# Mutating a minibinder against a MarR family protein

The target is a MarR family protein from Amnibacterium.

Target sequence: MAGELTSGEASTWRLIQRLSDLATGVVEHQIRSAADLSAAEFDVLRCLVEAPERQLRQNELAALLGWDKSRLSHQLTRMQHRELIDRQKSGRVHAVAVTRMGRQKFELADNAHVAAVRSLLLEHLSDAEREALERTAAETAAPAAAQPAPAAQPSPARILRARIS

Starting binder sequence: DRHRRQLRDFFDELVRAYREETGDNRDFDFDYDARELVRLLLSTDNRALQFFARSFKRHKEFLDNQ

A model of the two together, with the target as the first chain:
């Protein structure tokens, strides 16, 4: 039978949970403060900015985000009203593209996101710890069959899993 | 506000971890003893607790400057 977590293991798990909750919230706040974007808006814009020609079919975007079609459709409507994206219908194809305003806001948000992650999580790691994590992340990302498009990492957790090399 | 509550939850968990690690059951007050708790955790031989103490310190400093 599987044993229970040791006292030390349980304590570490709870600390991981507290840090994760706090860090996620702080990073999302920095994105909103810098660019007036929600985490969902940031994730949509990241996928589009990283895509070829800065556009994607709507169904491709939903797959990258892991969202159902209804959730994405509502989000895109709100973002279109904010002039962050445009939608185009060409025949049967529904394409979503980032606007100039959307790109500018994403750049502000991404700069704030990077700065927050570095300051709050990465800068206090030792060089050895940082190198070990980078090596493990590269090895973990490599097992993905056919290496899906690298730009398919919209969330912070996916960023840590992404091909860092 | 929400982040302050989460920071307090993190602090409370660090206090619990300190007590388990050292056997020292003293009370710590979030508003007055945060620096002392961090100092004490950094003085342990527990690398994981040292990391969490540094992470807590960085988040607290960040939120205090908001």
């Amino acid at each position: 039978m599987a044993g229970e977590l040791t006292s030390g293991e349980a304590s570490t798990w709870r600390l991981i949970q507290r840090l994760s909750d706090l860090a996620t919230g702080v990073v999302e706040h920095q994105i909103r403060s810098a660019a007036d974007l929600s985490a969902a808006e940031f994730d949509v814009l990241r996928c589009l900015v990283e895509a070829p020609e800065r556009q994607l079919r709507q169904n491709e975007l939903a797959a990258l985000l892991g969202w159902d079609k209804s959730r994405l459709s509502h989000q895109l409507t709100r973002m279109q009203h904010r002039e962050l994206i445009d939608r185009q219908k060409s025949g049967r194809v529904h394409a979503v593209a980032v606007t100039r305003m959307g790109r500018q806001k994403f750049e502000l948000a991404d700069n704030a996101h990077v700065a927050a992650v570095r300051s709050l999580l990465l800068e206090h790691l030792s060089d050895a710890e940082r190198e070990a994590l980078e090596r493990t992340a590269a090895e973990t990302a490599a097992p993905a069959a056919a290496q899906p498009a690298p730009a398919a990492q919209p969330s912070p957790a996916r960023i840590l899993r992404a091909r860092i090399s | 506000d929400r982040h302050r509550r989460q920071l307090r939850d993190f602090f409370d968990e660090l206090v619990r971890a300190y007590r388990e690690e050292t056997g020292d059951n003293r009370d710590f007050d979030f508003d007055y003893d945060a620096r002392e708790l961090v100092r004490l955790l950094l003085s342990t031989d527990n690398r994981a607790l040292q990391f969490f103490a540094r992470s807590f310190k960085r988040h607290k400093e960040f939120l205090d400057n908001q």

All structures and outcomes described here are computed rather than measured, so real binding may differ.

1. The predicted consequence of Q6R is preserved binding. Gln6, in helix 1 of the binder, rests against target Leu22, and arginine does the same. Both side chains have a nonpolar stem that can lie against a leucine, and the new charge finds no partner. The starting design remains the best so far.

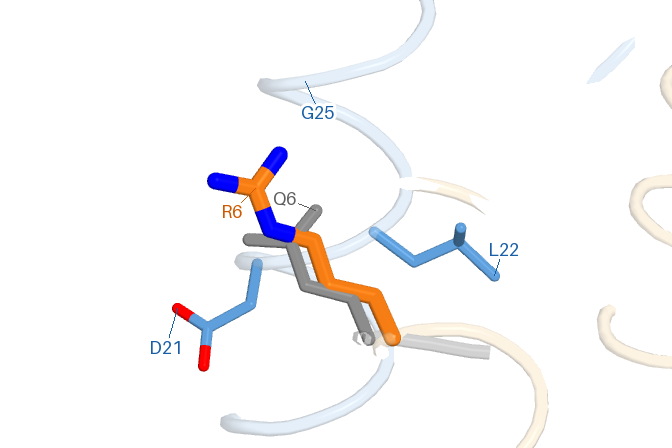
Q6R, with the old side chain in gray, the new one in orange, and target Asp21, Leu22 and Gly25 in blue. In every panel, a dashed line is a polar contact in that particular model; some don't hold up in repeat predictions, and the text doesn't count them.

2. Introducing H59F into the binder raises its predicted affinity for the target. His59, in helix 3, touches target Leu22, Ala23 and Leu120. Phenylalanine keeps these contacts and also reaches Leu19, Val26 and Leu121. This patch is hydrophobic, so a larger, nonpolar ring probably fills it better than histidine's polar one. A salt bridge between binder Glu20 and target Arg14 disappears without cancelling the gain. H59F is carried forward.

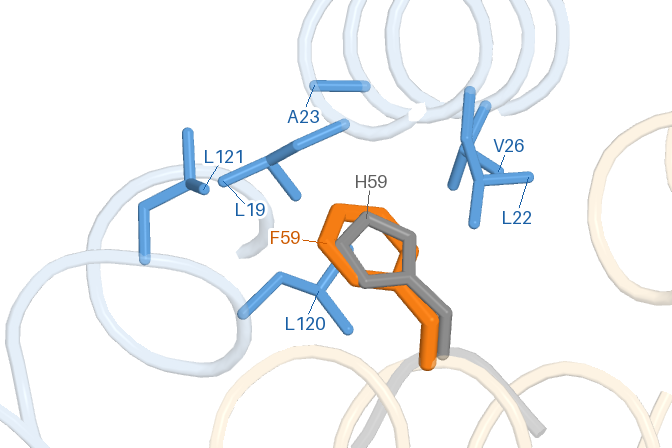
H59F among target Leu19, Leu22, Ala23, Val26, Leu120 and Leu121.

3. With R54Q introduced, the computed affinity holds steady. Arg54, in binder helix 3, hydrogen-bonds to the backbone of target His124 and forms a salt bridge with Glu129, whereas glutamine makes no lasting contact. These polar links may be worth little, or changes elsewhere, such as binder Leu7 meeting target Leu22, may compensate. The mutation is not kept.

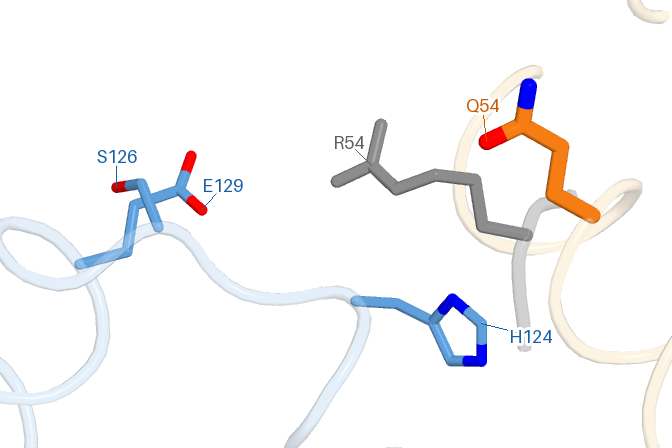
R54Q beside target His124, Ser126 and Glu129.

4. In the E20D mutant, binding is predicted to be about as strong as in the best design so far. Glu20, in binder helix 1, hydrogen-bonds to target Ser7, which the shorter aspartate hardly reaches. That bond appears to contribute little, as is common when water can serve either partner equally well. Glu20 stays.

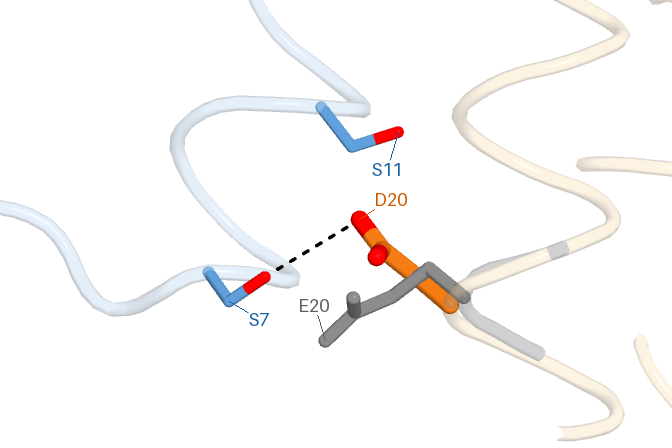
E20D with target Ser7 and Ser11.

5. F10Y/A17S is likely a wash for predicted binding. Both positions lie in binder helix 1. Tyr10 sits against target Leu15, Arg18, Leu19 and Leu22, just as Phe10 does, so the ring seems to do the same job with or without a hydroxyl. Ala17 only grazes target Ser11 and Leu15, while Ser17 hydrogen-bonds to Ser11. Despite that extra bond, the pair offers no clear gain and is dropped.

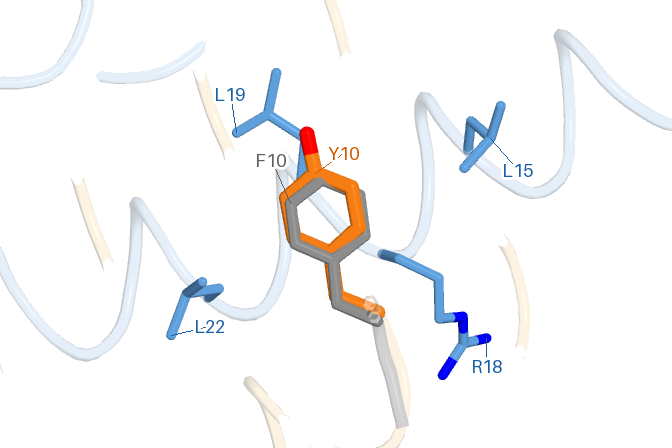
F10Y with target Leu15, Arg18, Leu19 and Leu22.

6. The expected consequence of F52M/F59S is greatly weakened binding. In binder helix 3, Met52 retains the contacts of Phe52 with target Leu15, Ile16 and Leu19. Ser59, however, touches only Leu22 out of the broad target patch that Phe59 covers. Leaving a small polar side chain in that hydrophobic space is a plausible cause, although the effects of the two mutations cannot be separated. Both phenylalanines stay.

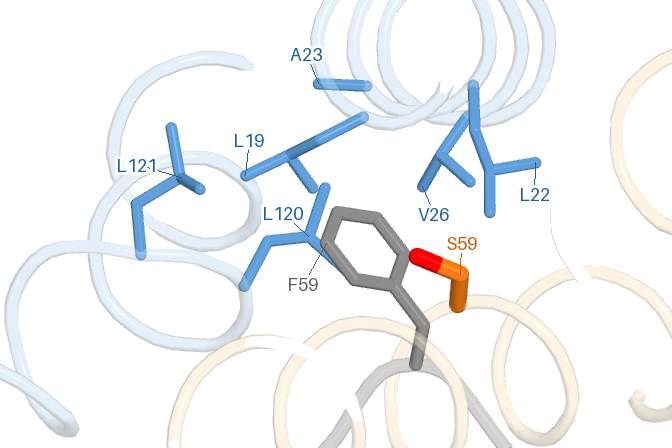
F59S among target Leu19, Leu22, Ala23, Val26, Leu120 and Leu121.

7. Introducing L7V/Q66F lowers the binder's modelled affinity. Leu7, in helix 1, only brushes target Leu22, and Gln66, at the binder's C-terminus, scarcely meets target His29 and Gln30. Val7 and Phe66 make firmer contact with Leu22 and His29, respectively. Meanwhile, binder His3 loses its packing against target Gly25, and binder Phe62 leaves target Leu120. These mixed changes do not clearly explain the decline, and neither mutation is kept.

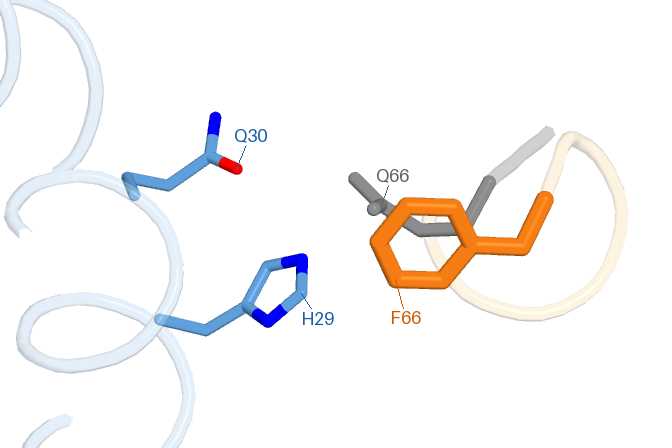
Q66F beside target His29 and Gln30.

8. With D9V introduced, the predicted affinity stays about level. Asp9, in binder helix 1, is at the limit of contact with target Arg18, and valine settles against that residue. The mutant also gains contacts from binder Arg16 and Glu20 to target Arg14. The added packing may merely offset the removal of a negative charge near an arginine. Asp9 is retained.

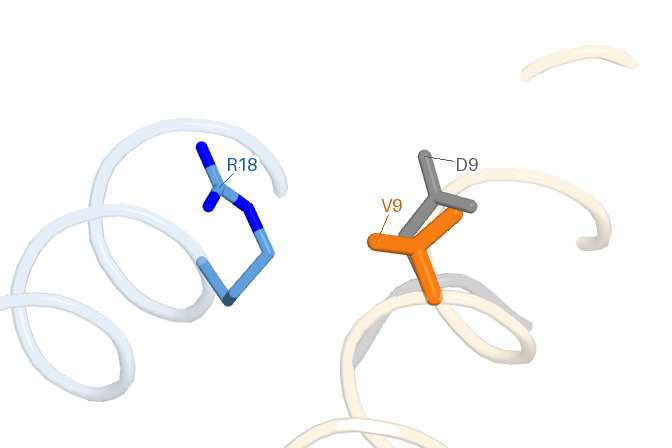
D9V next to target Arg18.

9. In the H3N mutant, modelled binding is stronger than in the best design so far. His3, near the start of binder helix 1, lies against target Gly25, Val26 and His29 and hydrogen-bonds to the Gly25 backbone. Asparagine keeps only the packing with Gly25 and Val26 in this model. Elsewhere, binder Arg2 gains a salt bridge with target Glu28, and binder Leu7 closes onto target Leu22. The helix may therefore sit better, though the contacts at position 3 do not themselves explain the gain. H3N is carried forward alongside H59F.

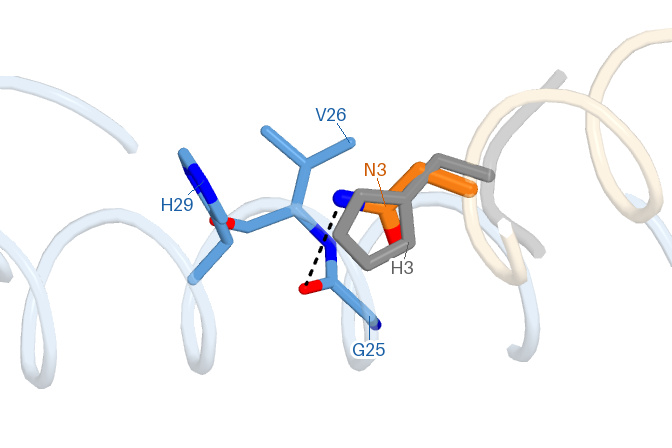
H3N with target Gly25, Val26 and His29.

10. N3R is likely neutral for predicted affinity. Like Asn3, binder Arg3 lies against target Gly25 and Val26, and it adds packing and a hydrogen bond with His29. Farther along the helix, binder Glu20 loses its bond to target Ser7. A long, flexible side chain is tolerated here, so small size alone is unlikely to explain asparagine's advantage over histidine. Asn3 stays.

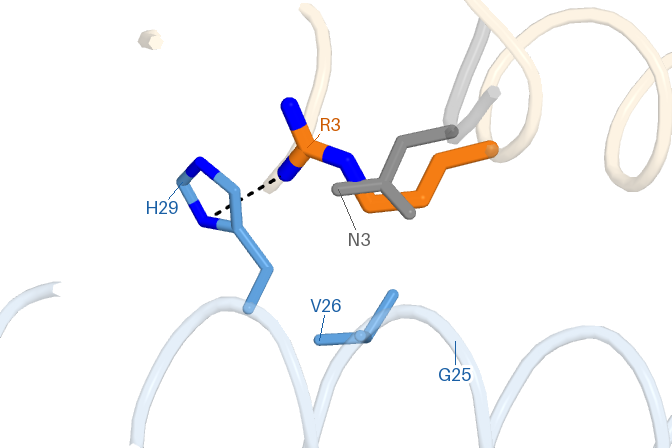
N3R with target Gly25, Val26 and His29.

11. The computed consequence of Q6A is essentially unchanged binding. In the best design so far, binder Gln6 touches target Asp21 and Leu22, while alanine reaches only Leu22. Since most of the side chain can go without evident cost, the glutamine amide probably adds little. The mutation is not adopted.

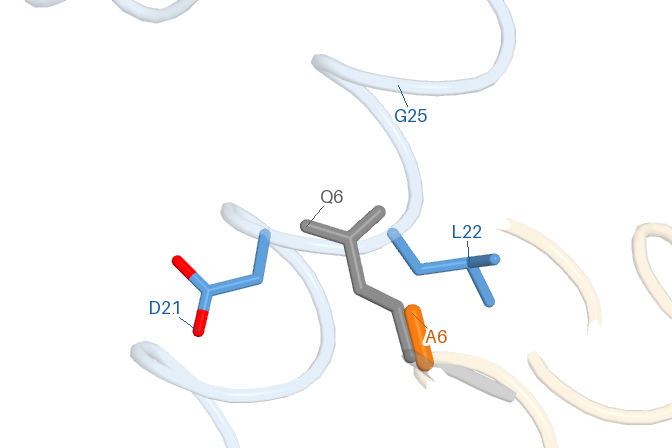
Q6A beside target Asp21, Leu22 and Gly25.

12. Introducing E20R leaves the binder's expected affinity about where it is. Glu20 hydrogen-bonds to target Ser7, whereas arginine lies along Ser7 and Ser11 without that bond. Binder position 20 has now accepted both shortening and charge reversal, which suggests that it is peripheral to the interface. Glu20 is again retained.

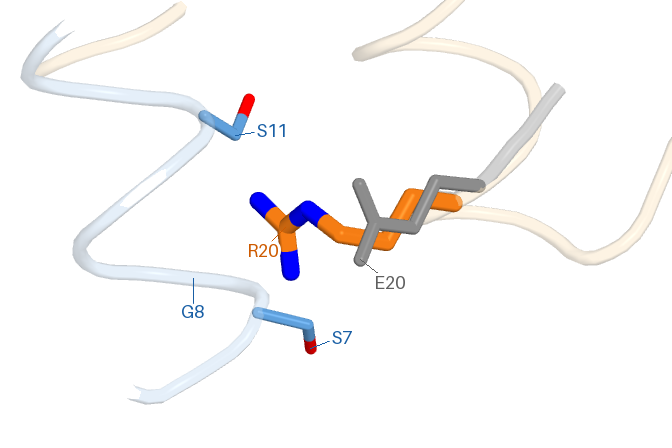
E20R with target Ser7, Gly8 and Ser11.

13. With Q6R/R58V introduced, the predicted affinity rises. Binder Arg6 keeps the contact with target Leu22 but gives up Asp21. In binder helix 3, Arg58 touches target Leu120, hydrogen-bonds to the Ser119 backbone and pairs with Glu123. Valine drops the polar links and nestles against Leu120 and His124. The salt bridge from binder Arg2 to target Glu28 also goes. A compact nonpolar residue may suit this edge of the hydrophobic patch better than a flexible charged one. The neutral result for Q6R in mutant 1 points toward R58V, but that comparison uses an earlier design, and R58V is not tested alone. Both mutations are carried forward.

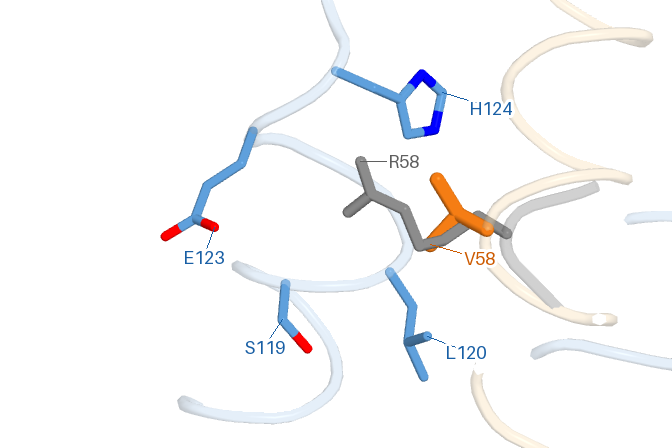
R58V with target Ser119, Leu120, Glu123 and His124.

14. In the R6I/E13M mutant, binding is predicted to be far weaker than in the best design so far. In binder helix 1, Ile6 touches target Leu22, as Arg6 does, and adds Asp21. Met13 lies against target Arg14, Leu15 and Arg18 like Glu13, but cannot form its salt bridge with Arg14. Binder Phe10 also loses contact with target Leu22. Position 6 has tolerated other changes, so the loss of an acid beside the target's arginines is the likelier cause, though isoleucine may contribute. The pair is discarded.

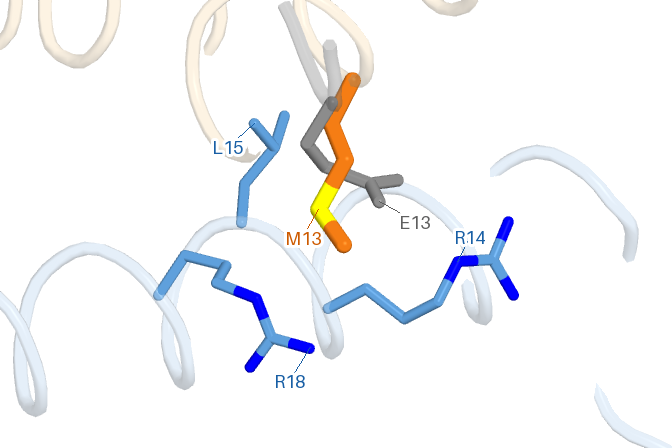
E13M with target Arg14, Leu15 and Arg18.

15. F52Y/F59M is likely a major setback for modelled binding. Binder Tyr52 keeps target Leu15 and Leu19 but loses Ile16, while binder Met59 keeps most of the Phe59 contacts but loses target Val26. Binder Ser55 also slips off target Leu19. The tyrosine hydroxyl may be unwelcome among nonpolar side chains, and flexible methionine may fill its space less well than a rigid ring. Either or both could account for the drop, and neither is kept.

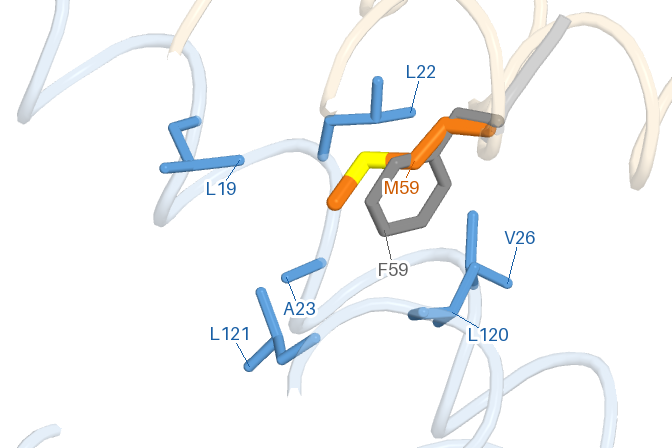
F59M among target Leu19, Leu22, Ala23, Val26, Leu120 and Leu121.

16. The predicted consequence of V58A/F59I is weakened binding. Binder Ala58 still meets target His124 but no longer Leu120, and binder Ile59 reaches only Leu22 and Leu120 of the target patch beneath Phe59. Target His124 also loses its contact with binder Phe51 and its hydrogen bond with binder Ser55. Shrinking these neighboring side chains together probably loosens the fit of helix 3. Val58 and Phe59 stay.

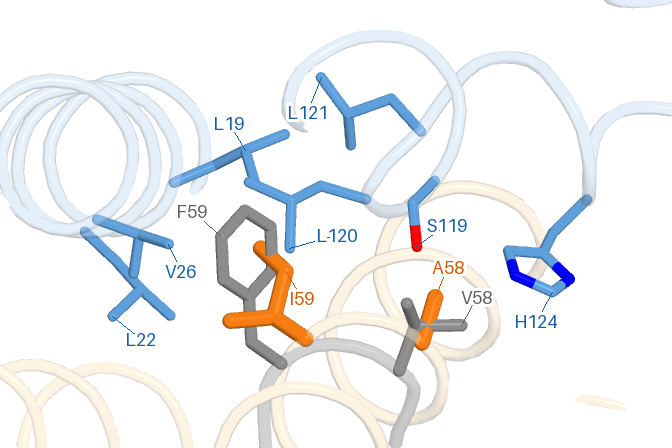
V58A/F59I with target Leu19, Leu22, Val26, Ser119, Leu120, Leu121 and His124.

17. Introducing L7H/E13K sharply lowers the binder's computed affinity. Before the change, binder Leu7 rests on target Leu22, and binder Glu13 pairs with target Arg14. The mutant cannot be placed reliably on the target, so its contacts are unknown. Lysine would bring a positive charge close to target Arg14 and Arg18, and histidine would put a polar ring at a nonpolar contact. Both are plausible liabilities, and the pair is discarded.

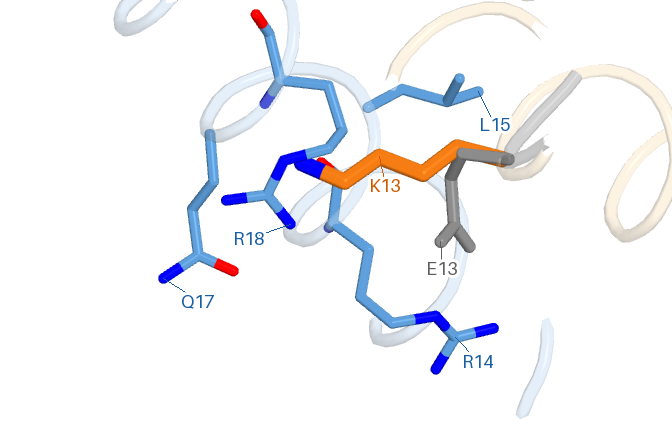
E13K, laid onto the earlier design's pose, with target Arg14, Leu15, Gln17 and Arg18.

18. With F51I introduced, the expected affinity holds about steady. Phe51, in binder helix 3, touches target Leu19, His124, Leu125 and Glu129, while isoleucine retains only Glu129. Binder Arg6 gains a contact with target Asp21. The contacts do not explain why so much lost packing costs so little, a reminder that a well-connected residue need not be essential. Phe51 is retained.

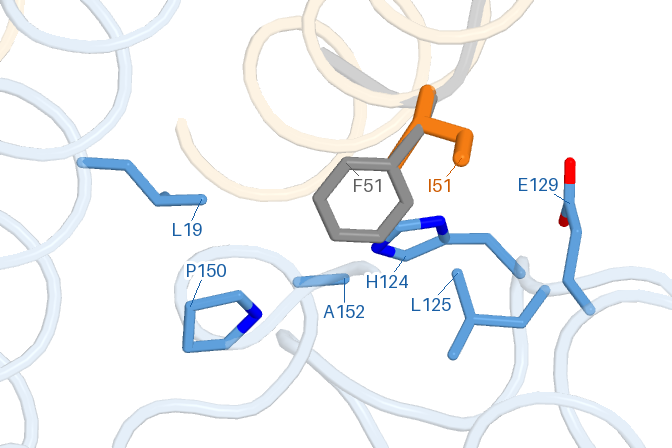
F51I with target Leu19, His124, Leu125, Glu129, Pro150 and Ala152.

19. In the N3F mutant, predicted binding is much weaker than in the best design so far. In that design, binder Asn3 lies against target Gly25 and Val26 and now also hydrogen-bonds to the Gly25 backbone. A phenylalanine side chain cannot make that bond, and it lies on Leu22 and Val26 instead. Binder Arg54 also loses its hydrogen bond to the backbone of target His124. Since asparagine and arginine both do well, histidine less well and phenylalanine poorly, this site may prefer a polar side chain without a rigid ring. Asn3 stays.

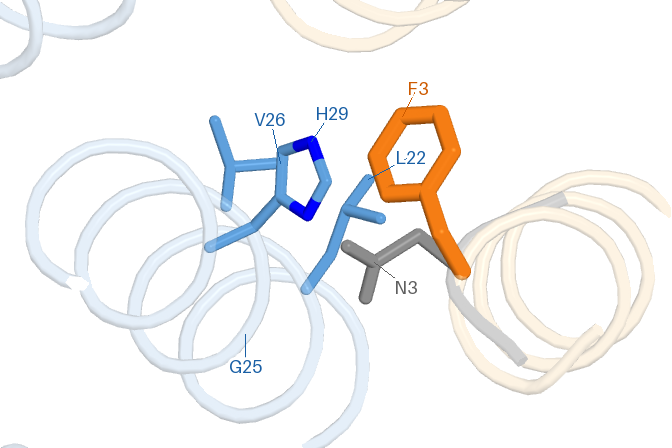
N3F with target Leu22, Gly25, Val26 and His29.

The best design overall is mutant 13, which carries H3N/Q6R/R58V/H59F. Its interface is modelled with confidence, and it is predicted to bind far better than the starting design.

Final binder sequence: DRNRRRLRDFFDELVRAYREETGDNRDFDFDYDARELVRLLLSTDNRALQFFARSFKVFKEFLDNQ

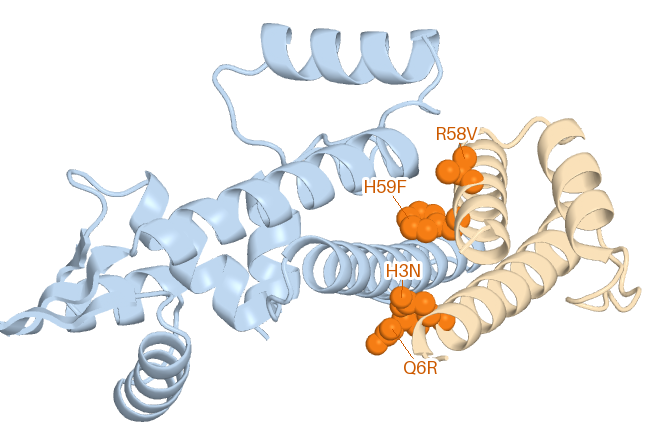
The whole final complex, with the target in pale blue, the binder in pale orange, and the side chains that differ from the start as orange spheres.

The predictions favor a binder that covers the target's hydrophobic surface, from Leu15 and Ile16 through Leu19, Leu22, Ala23 and Val26 to Leu120 and Leu121. The clearest preference is for phenylalanine at binder position 59. It improves on histidine, and every mutant that replaces it fares worse, although each carries a second mutation. Binder Leu7, Phe10, Leu14, Phe52 and Phe62 complete the nonpolar face. Position 10 appears to accept tyrosine, Phe52 is safest left alone, and a compact nonpolar residue such as valine seems to suit position 58.

Around that face, the predictions favor asparagine or arginine at binder position 3, against target Gly25 and Val26. They also appear to favor an acid at binder position 13, opposite target Arg14, though that evidence comes from double mutants. Binder positions 6, 9, 20, 51 and 54 tolerate the single mutations tried, and extra hydrogen bonds at the margins bring no evident gain. The changes to avoid are a bulky nonpolar ring at position 3, removal or reversal of the charge at position 13, and smaller or more polar side chains at position 59.